The target was a Cu-Zn superoxide dismutase from Sporolactobacillaceae. Its binding site spanned several strands and neighboring loops, a surface on which lysines lay among small and hydrophobic residues. The binder was an antibody Fv.

Target sequence: MTLKNNKGNAIGKALLVQTNNGVLVQVKASGLDPGFHGIHFHEVGRCEGPDFSSAGGHFNPFQKEHGLKNPKGSHAGDLNNITADAQGIVNTTFITRRVTLKKGEKHSLFDLDGSALIIHAKADDQMSNPSGNSGDRVVCGVIKK

Starting heavy and light chains: VH: QVQLQESGPGLVKPSETLSLTCTVSGFSLSMAFLHWVRQAPGKGLEWLGVISSLGFKEYNTPFTSRLTISVDTSKNQFSLKLSSVTAADTAVYYCAREEDGAFDHWGQGTLVTVSS VL: EIVLTQSPDFQSVTPKEKVTITCRASQSVAENLHWYQQKPDQSPKLLIKHATTLESGIPSRFSGSGSGTDFTLTINSLEAEDAATYYCQQSFDLLPTFGQGTKLEIK

Computed backbone of the complex, before any changes:
């Protein structure tokens, strides 16, 4: 999928692959502030700038609280932070079991409204509702089949 | 309306550097991925590389040591340089815009012949 | 590298007939498969994007189908202007690749 920033600039690509161990996510992007950024799956497959409110909230089919460290969490769409290097480049690969690309499952990213991948301005603290104090949505990509 | 136009010398000597420019209009360079694709006479299409104005780049593996793609947003241009050319680099060179994986607009192409 | 293999390499066809061209990927590309038409001495022209979506301005006689590894381009009622070479292209990974091409000629 194409990753775009708030100005609509093409800044990177992401790849999602269904594996036996979960969904493998590869992210390669540029033009981010150096440091940690929150990253999440969102419930609607729309990336209308500048604020990406069109993507809705975090993907949360099981109606849990935010945060991988929250005892009442997590959203299915919650992920570990990613890191942009000193040049503002992200190049990372990780696996999550909290979602699937298989059709017909409650935690599937391929629902009626689709899904989006969003990178936030700041790090996700992994505890605080609703988004870990991760700040504004700065990158969005529509998840396509 | 989206337009792309390749320009550069049609003849390049072996061992020298092939240098091409793609001039674009009708869209912002920053909002798209821009590609170089070539086609040897009578042959198929070969992808060379991609660039965006904010630092995203990839080159096709055989070309990583010889190929440089760059962008100049102030001129609405992006460029290709291929060093140490041989007769095998004789081809029509296309620039193309990518939207969501598809090459939706292409330049008309420019033939580059590598010959003594 | 994802290899795309088209079939047939060449086909001589009669106007108004249905034409089918196939593209097979060496691994799944999901729906990230696109079709192009290239007439002699012209640049490629996008016909179908994402396996099935007709590009704006392309005649409805063109259609695409398939997902995963097996894809088909169909020309439902061939016209003389459809004589060209057709290419498939995948965008599943960061290394786009093209099929070897299928040349259609009019009888």
């Amino acid at each position: 999928m194409t990753l775009k920033n708030n100005k609509g600039n093409a800044i990177g690509k992401a790849l999602l692959v269904q594996t036996n161990n979960g969904v493998l996510v590869q992210v390669k992007a540029s033009g981010l502030d150096p440091g940690f950024h929150g990253i999440h799956f969102h419930e609607v497959g729309r990336c209308e700038g500048p604020d990406f409110s069109s993507a809705g909230g975090h993907f949360n089919p099981f109606q849990k609280e935010h945060g991988l460290k929250n005892p009442k969490g997590s959203h299915a769409g919650d992920l570990n932070n990613i890191t942009a290097d000193a040049q503002g480049i992200v190049n990372t690969t990780f696996i999550t079991r909290r979602v699937t690309l298989k059709k017909g499952e409650k935690h599937s990213l391929f629902d009626l409204d689709g899904s989006a991948l969003i990178i936030h301005a700041k790090a996700d603290d992994q505890m605080s509702n609703p988004s870990g104090n991760s700040g504004d949505r700065v990158v969005c990509g529509v998840i396509k089949k | 309306q989206v337009q792309l136009q390749e320009s550069g010398p049609g003849l390049v000597k072996p061992s020298e550097t092939l240098s091409l420019t793609c001039t674009v209009s009708g869209f912002s360079l920053s909002m798209a991925f821009l590609h170089w694709v070539r086609q040897a006479p009578g042959k198929g299409l070969e992808w060379l590389g991609v660039i965006s104005s904010l630092g995203f780049k990839e080159y096709n593996t055989p070309f990583t040591s010889r190929l440089t793609i760059s962008v100049d947003t102030s001129k609405n241009q992006f460029s290709l340089k291929l060093s140490s050319v041989t007769a095998a680099d004789t081809a029509v060179y296309y620039c193309a815009r990518e939207e969501d994986g598809a090459f939706d607009h292409w330049g008309q192409g420019t033939l580059v012949t590598v010959s003594s | 590298e994802i290899v795309l293999t088209q079939s047939p390499d060449f086909q001589s066809v009669t106007p108004k007939e249905k034409v089918t061209i196939t593209c097979r990927a060496s691994q799944s590309v999901a729906e990230n498969l696109h079709w192009y038409q290239q007439k002699p001495d012209q640049s490629p022209k996008l016909l179908i994007k994402h396996a099935t979506t007709l590009e704006s301005g392309i005649p409805s006689r063109f259609s695409g189908s398939g997902s995963g590894t097996d894809f088909t381009l169909t020309i439902n009622s061939l016209e003389a202007e459809d004589a060209a070479t057709y290419y498939c292209q995948q965008s599943f990974d960061l290394l786009p690749t093209f099929g070897q091409g299928t040349k259609l000629e009019i009888k």

All structures and outcomes described here came from computation, and no affinity was measured. Numbering runs sequentially along each chain rather than following an antibody scheme. Binder residues are labeled heavy or light, and all others belong to the target.

The first variant carried heavy F56→Y in CDR-H2, where the phenylalanine had rested against target G12, K13 and K28. Here is what the substitution did to the binder: it raised predicted affinity greatly, and the variant became the current lead. The tyrosine kept that packing, and its backbone gained a hydrogen bond to target S30. Since the added hydroxyl did not make this bond, the benefit may have come from better seating of the loop.

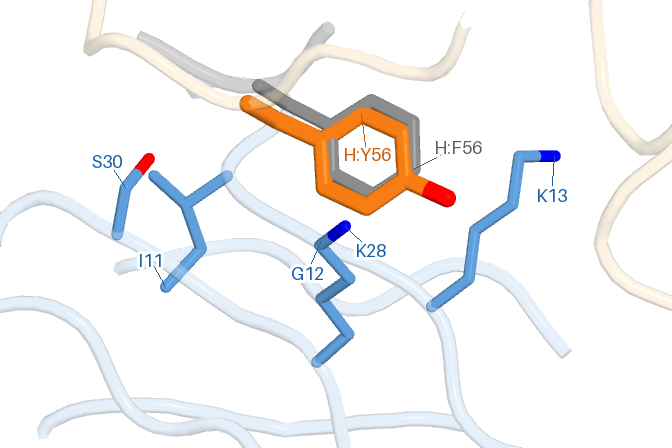
Heavy F56→Y, with the old side chain gray, the new one orange, and target residues including K13, K28 and S30 blue. Only one of the repeated predictions is pictured each time, with dashes for its possible hydrogen bonds; a bond that most other predictions lack is treated as absent in the text.

Heavy D100→S in CDR-H3 came with light L94→R in CDR-L3. Heavy D100, initially paired with target K144, only grazed T2 in the current lead, while light L94 lay against K13 and K28. Through these substitutions, predicted affinity fell steeply. No reliable binding arrangement emerged, but an arginine beside two lysines plausibly caused repulsion.

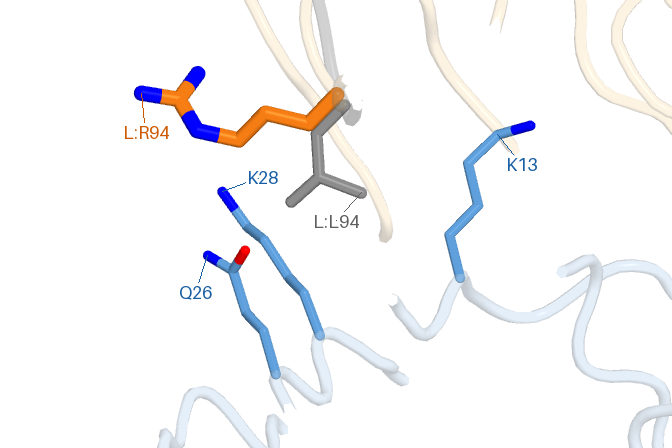
Light L94→R, overlaid on the earlier pose near target K13, Q26 and K28.

The next variant combined heavy S30→M and heavy Y56→H. The CDR-H1 serine had hydrogen-bonded to target N9 and, backbone to backbone, to A10; the tyrosine had covered G12, K13 and K28 and bonded to target S30. With this pair, modeled binding came out far weaker than for the current lead. The binder could not be placed with confidence, so the loss of either the small polar group or the larger ring may have been responsible.

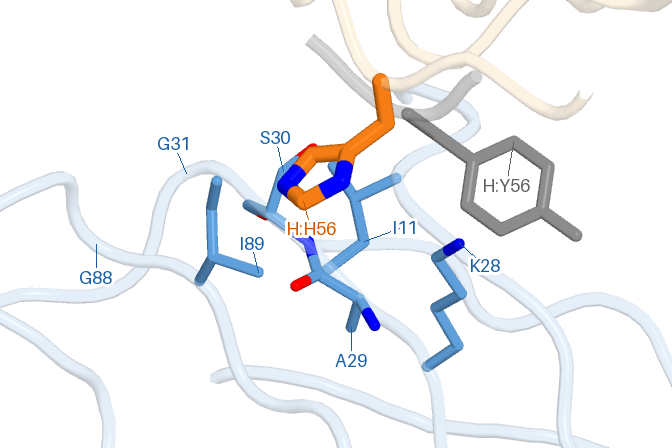
Heavy Y56→H, overlaid on the earlier pose near target I11, K28 and S30.

Heavy M31→D and light F92→L replaced a methionine that skimmed target G8, N9 and A10 and a CDR-L3 ring that sat on L15 and V17. Applied to the current lead, they strongly disfavored predicted binding. The complex was uncertain, although leucine may have covered the hydrophobic patch less fully than phenylalanine.

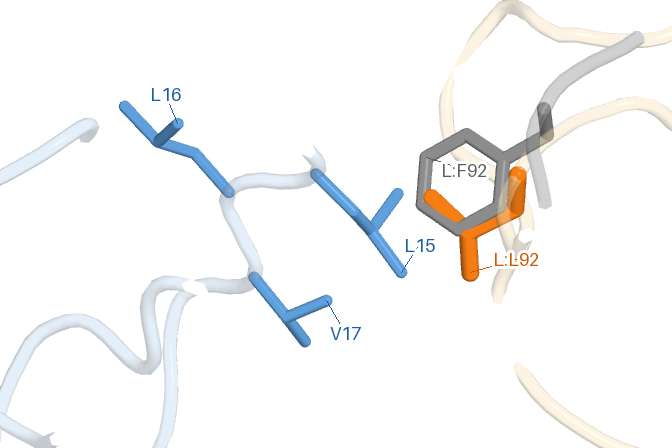
Light F92→L beside target L15, L16 and V17.

Heavy A32→Y and heavy G101→D altered a CDR-H1 alanine that brushed target A10 and a CDR-H3 glycine with no persistent contact. What they did was raise predicted affinity, and both were carried forward in the current lead. Heavy Y32 remained peripheral, but heavy D101 formed a salt bridge with K144, and light N32 gained a hydrogen bond to the backbone of K145. The charge pair was the likelier source of the gain, though neither substitution was tested alone.

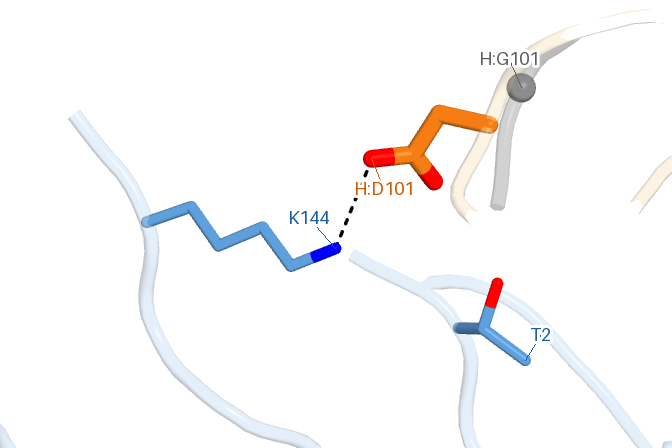
Heavy G101→D beside target T2 and K144.

Heavy F33→D was paired with heavy G55→H. The phenylalanine had spread across target T2, A10, G12 and K13, whereas the glycine just reached target S30. The binder was modified at both positions, and its computed affinity dropped sharply. No dependable pose was found. Aspartate probably could not replace the ring's broad packing, even near a lysine, and histidine may have crowded CDR-H2.

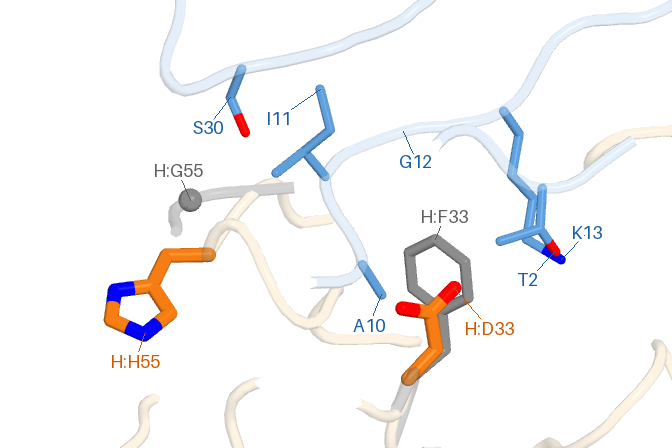
Heavy F33→D and heavy G55→H, overlaid on the earlier pose near target T2, A10, G12, K13 and S30.

Another variant joined heavy M31→D to heavy E98→D. The methionine had lightly touched target K4 and the G8 to A10 loop, and the CDR-H3 glutamate had made a salt bridge with K13. With these changes, binding was predicted to be much weaker than for the current lead. The geometry was unresolved. Aspartate keeps the charge but is one carbon shorter than glutamate, so it may have fallen short of K13; heavy D31, present in both poorly ranked variants that altered this methionine, was also suspect.

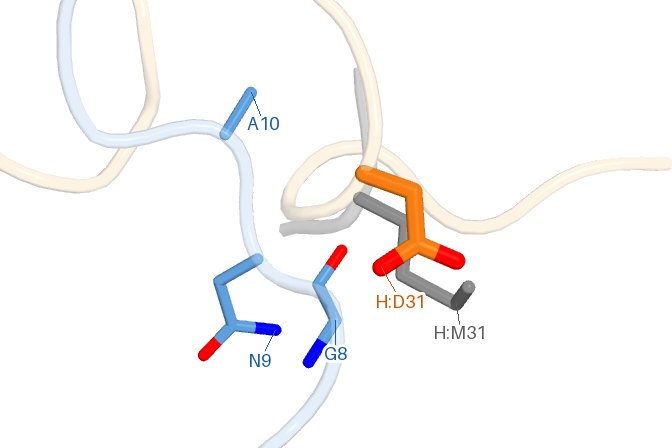
Heavy M31→D beside target G8, N9 and A10.

Heavy S30→M and heavy F33→Y changed the serine bonded to target N9 and A10 and the ring lying over T2, A10, G12 and K13. Introduced into the current lead, they heavily disfavored modeled binding. No convincing complex resulted. The ring's snug position may have left no room for a hydroxyl, but replacing the serine could have been enough.

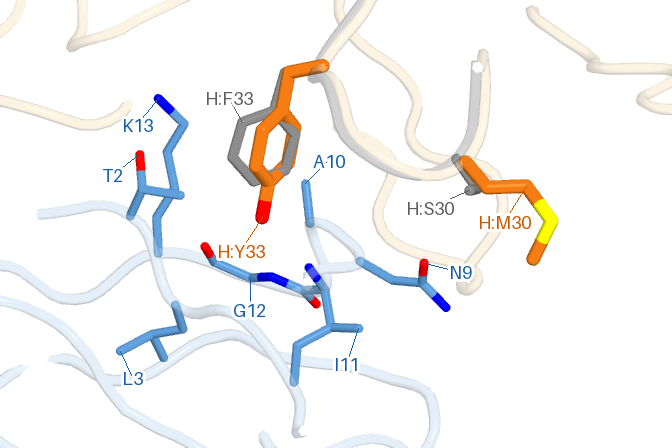
Heavy F33→Y and heavy S30→M, overlaid on the earlier pose near target T2, N9, A10 and K13.

Heavy Y32→F accompanied heavy L54→T. The tyrosine had only grazed target A10, while the CDR-H2 leucine had leaned on N9 and I11 and bonded through its backbone to target S30. Their effect was to raise predicted affinity, and this variant became the current lead. Heavy T54 gave up N9, kept the other contacts and added a hydrogen bond to target S30, while heavy S52 settled against A10. Heavy F32 stayed marginal, so threonine's combination of a methyl and a hydroxyl seemed the better explanation, although it was not isolated.

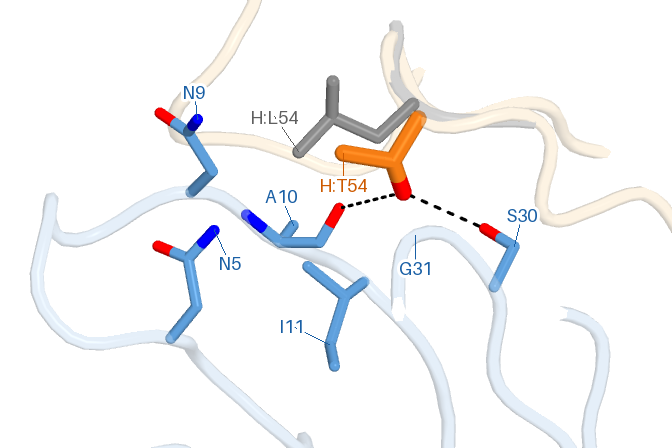
Heavy L54→T beside target N9, A10, I11 and S30.

Heavy F32→E and light N32→D replaced a ring at the edge of target A10 and the CDR-L1 amide bonded to the backbone of K145. Through this pair, predicted affinity fell. The glutamate made only glancing contact with K4 and A10, and the aspartate held no steady contact. Unlike asparagine, a charged aspartate side chain cannot donate a hydrogen bond, which may explain the loss.

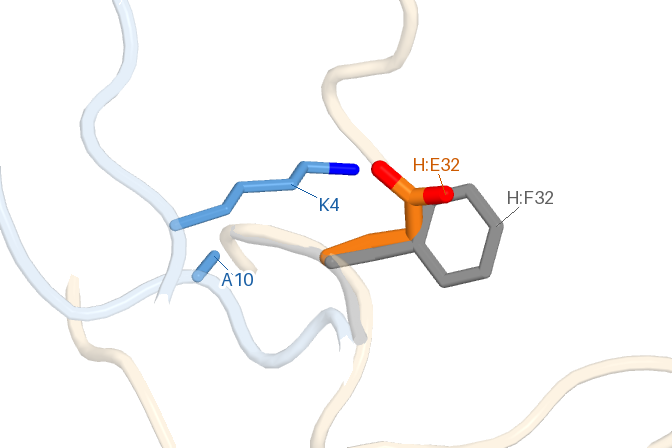
Heavy F32→E beside target K4 and A10.

Heavy T54→F came with light F92→Y. The threonine had engaged target I11 and S30, and the phenylalanine had covered L15 and V17. With both substitutions, computed binding came out far weaker than for the current lead. Heavy F54 reached N9 but lacked the side-chain bond to target S30, heavy S52 lost its packing against A10, and light Y92 merely skimmed L15, L16 and V17. Both changes probably mattered, one removing a useful hydroxyl and the other bringing a hydroxyl to a hydrophobic patch.

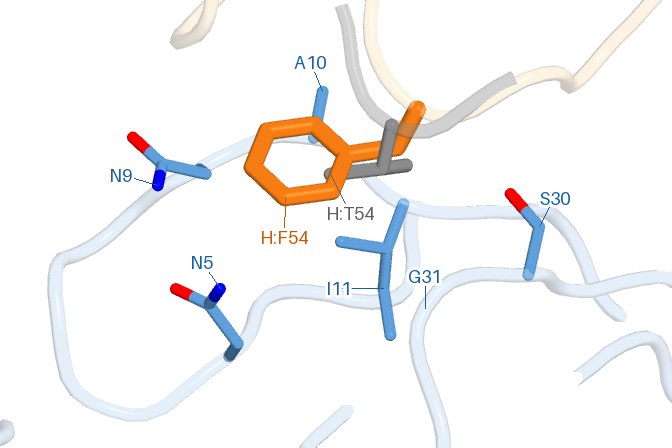
Heavy T54→F beside target N9, A10, I11 and S30.

Heavy S30→R and heavy E98→L exchanged the serine bonded to target N9 and A10 and the glutamate paired with K13. Applied to the current lead, they were predicted to disfavor binding strongly. The binder adopted a different pose, in which heavy R30 had no lasting contact and heavy L98 lay against target R97, its backbone bonded to N20. Removing an acid and adding a base likely suited the lysine-rich site poorly.

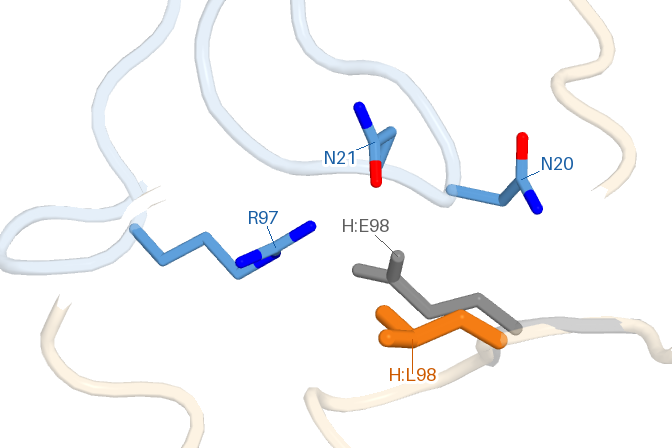
Heavy E98→L near target N20, N21 and R97, with the old binder overlaid on the new pose.

Heavy S30→D and heavy Y56→M changed that same serine and the ring resting on target G12, K13 and K28. Here the effect was to lower predicted affinity greatly. Both backbone hydrogen bonds survived, but the aspartate lost N9 and the methionine lost K28. Heavy S52 also stopped packing against A10. New packing of heavy M31 on G8 and heavy F33 on I11 apparently could not compensate.

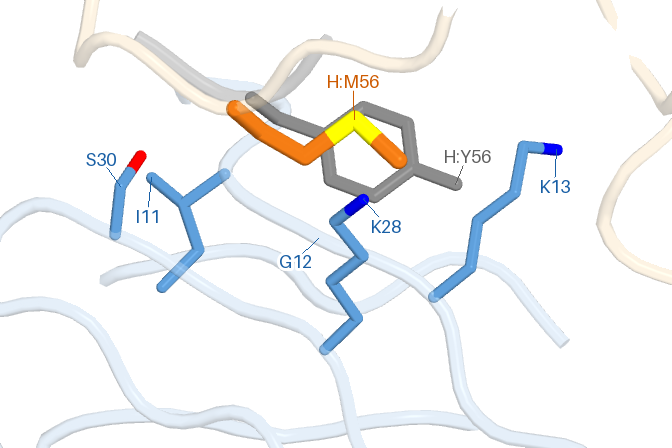
Heavy Y56→M beside target G12, K13, K28 and S30.

Heavy T54→F was also combined with heavy D101→N, altering the threonine at target I11 and S30 and the aspartate paired with K144. The binder was modified in this way, and its expected affinity fell steeply. Heavy F54 lay against N9 and I11 with neither bond to target S30, and neutral heavy N101 only brushed T2 and K13. Heavy M31 gained packing on G8 and heavy K57 a backbone bond to K28, while heavy S52 lost its packing on A10. The missing salt bridge and hydrogen bonds probably outweighed the additions.

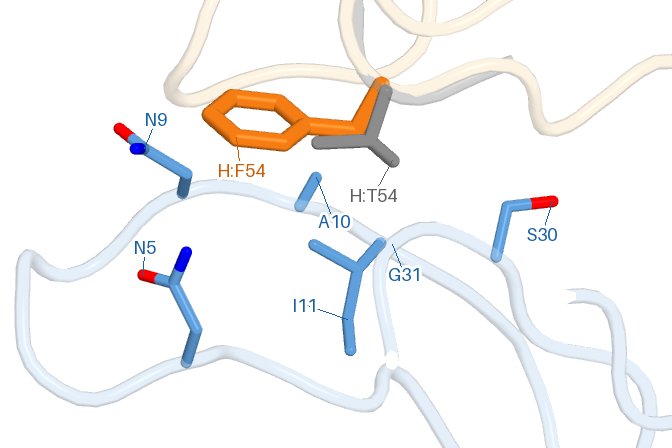
Heavy T54→F among target N5, N9, I11 and S30.

Heavy E98→W and light N32→F replaced the partners of target K13 and the K145 backbone. With these substitutions, predicted binding came out far weaker than for the current lead. No trustworthy pose emerged, plausibly because bulky aromatic groups could not reproduce those polar interactions.

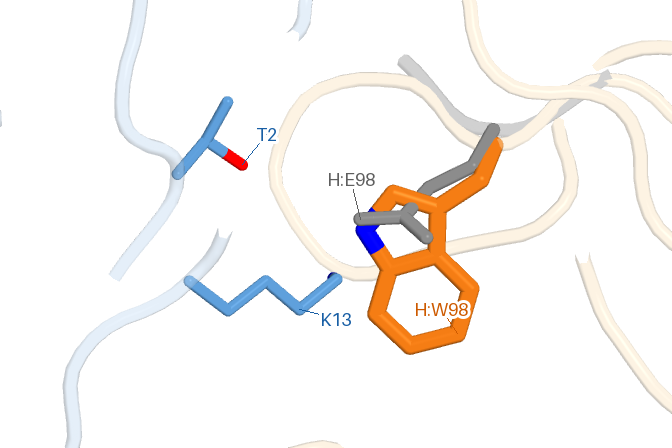
Heavy E98→W, overlaid on the earlier pose near target T2 and K13.

The best design overall carried heavy A32→F, L54→T, F56→Y and G101→D, with the light chain unchanged. It was predicted to bind far better than the starting design, and its interface was modeled with confidence.

Its sequences: VH: QVQLQESGPGLVKPSETLSLTCTVSGFSLSMFFLHWVRQAPGKGLEWLGVISSTGYKEYNTPFTSRLTISVDTSKNQFSLKLSSVTAADTAVYYCAREEDDAFDHWGQGTLVTVSS VL: EIVLTQSPDFQSVTPKEKVTITCRASQSVAENLHWYQQKPDQSPKLLIKHATTLESGIPSRFSGSGSGTDFTLTINSLEAEDAATYYCQQSFDLLPTFGQGTKLEIK

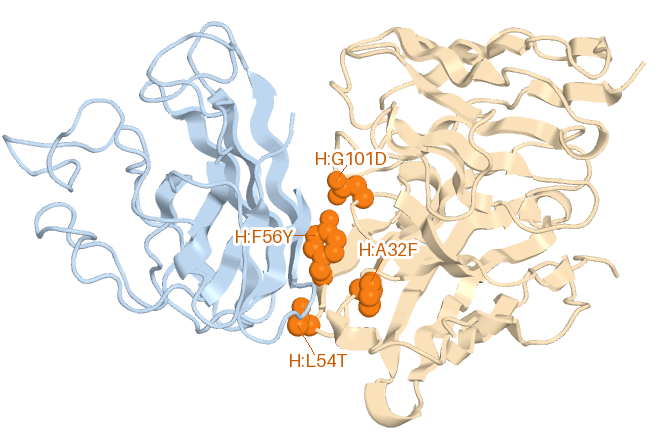
The whole final complex, with the target pale blue, the binder pale orange and side chains that differ from the start as orange spheres.

Taken together, the predictions favored aromatic packing flanked by acids placed to meet particular lysines. Heavy F33 covered target T2, A10, G12 and K13, heavy Y56 covered G12, K13 and K28, and light F92 covered L15 and V17. Heavy E58, E98 and D101 paired with target K28, K13 and K144, respectively, while nonpolar light L94 lay against K13 and K28. Small polar side chains supplied hydrogen bonds: heavy S30 to N9, heavy S52 to the A10 backbone, heavy T54 to target S30, and light N32 to the K145 backbone.

The predictions disfavored variants that added positive charge, shortened or neutralized the paired acids, put bulk or charge in place of the small hydrogen-bonding residues, or replaced heavy F33 or light F92, even with tyrosine. Only tyrosine at heavy position 56 was tested by itself, so the other preferences remained inferences from paired substitutions and modeled contacts.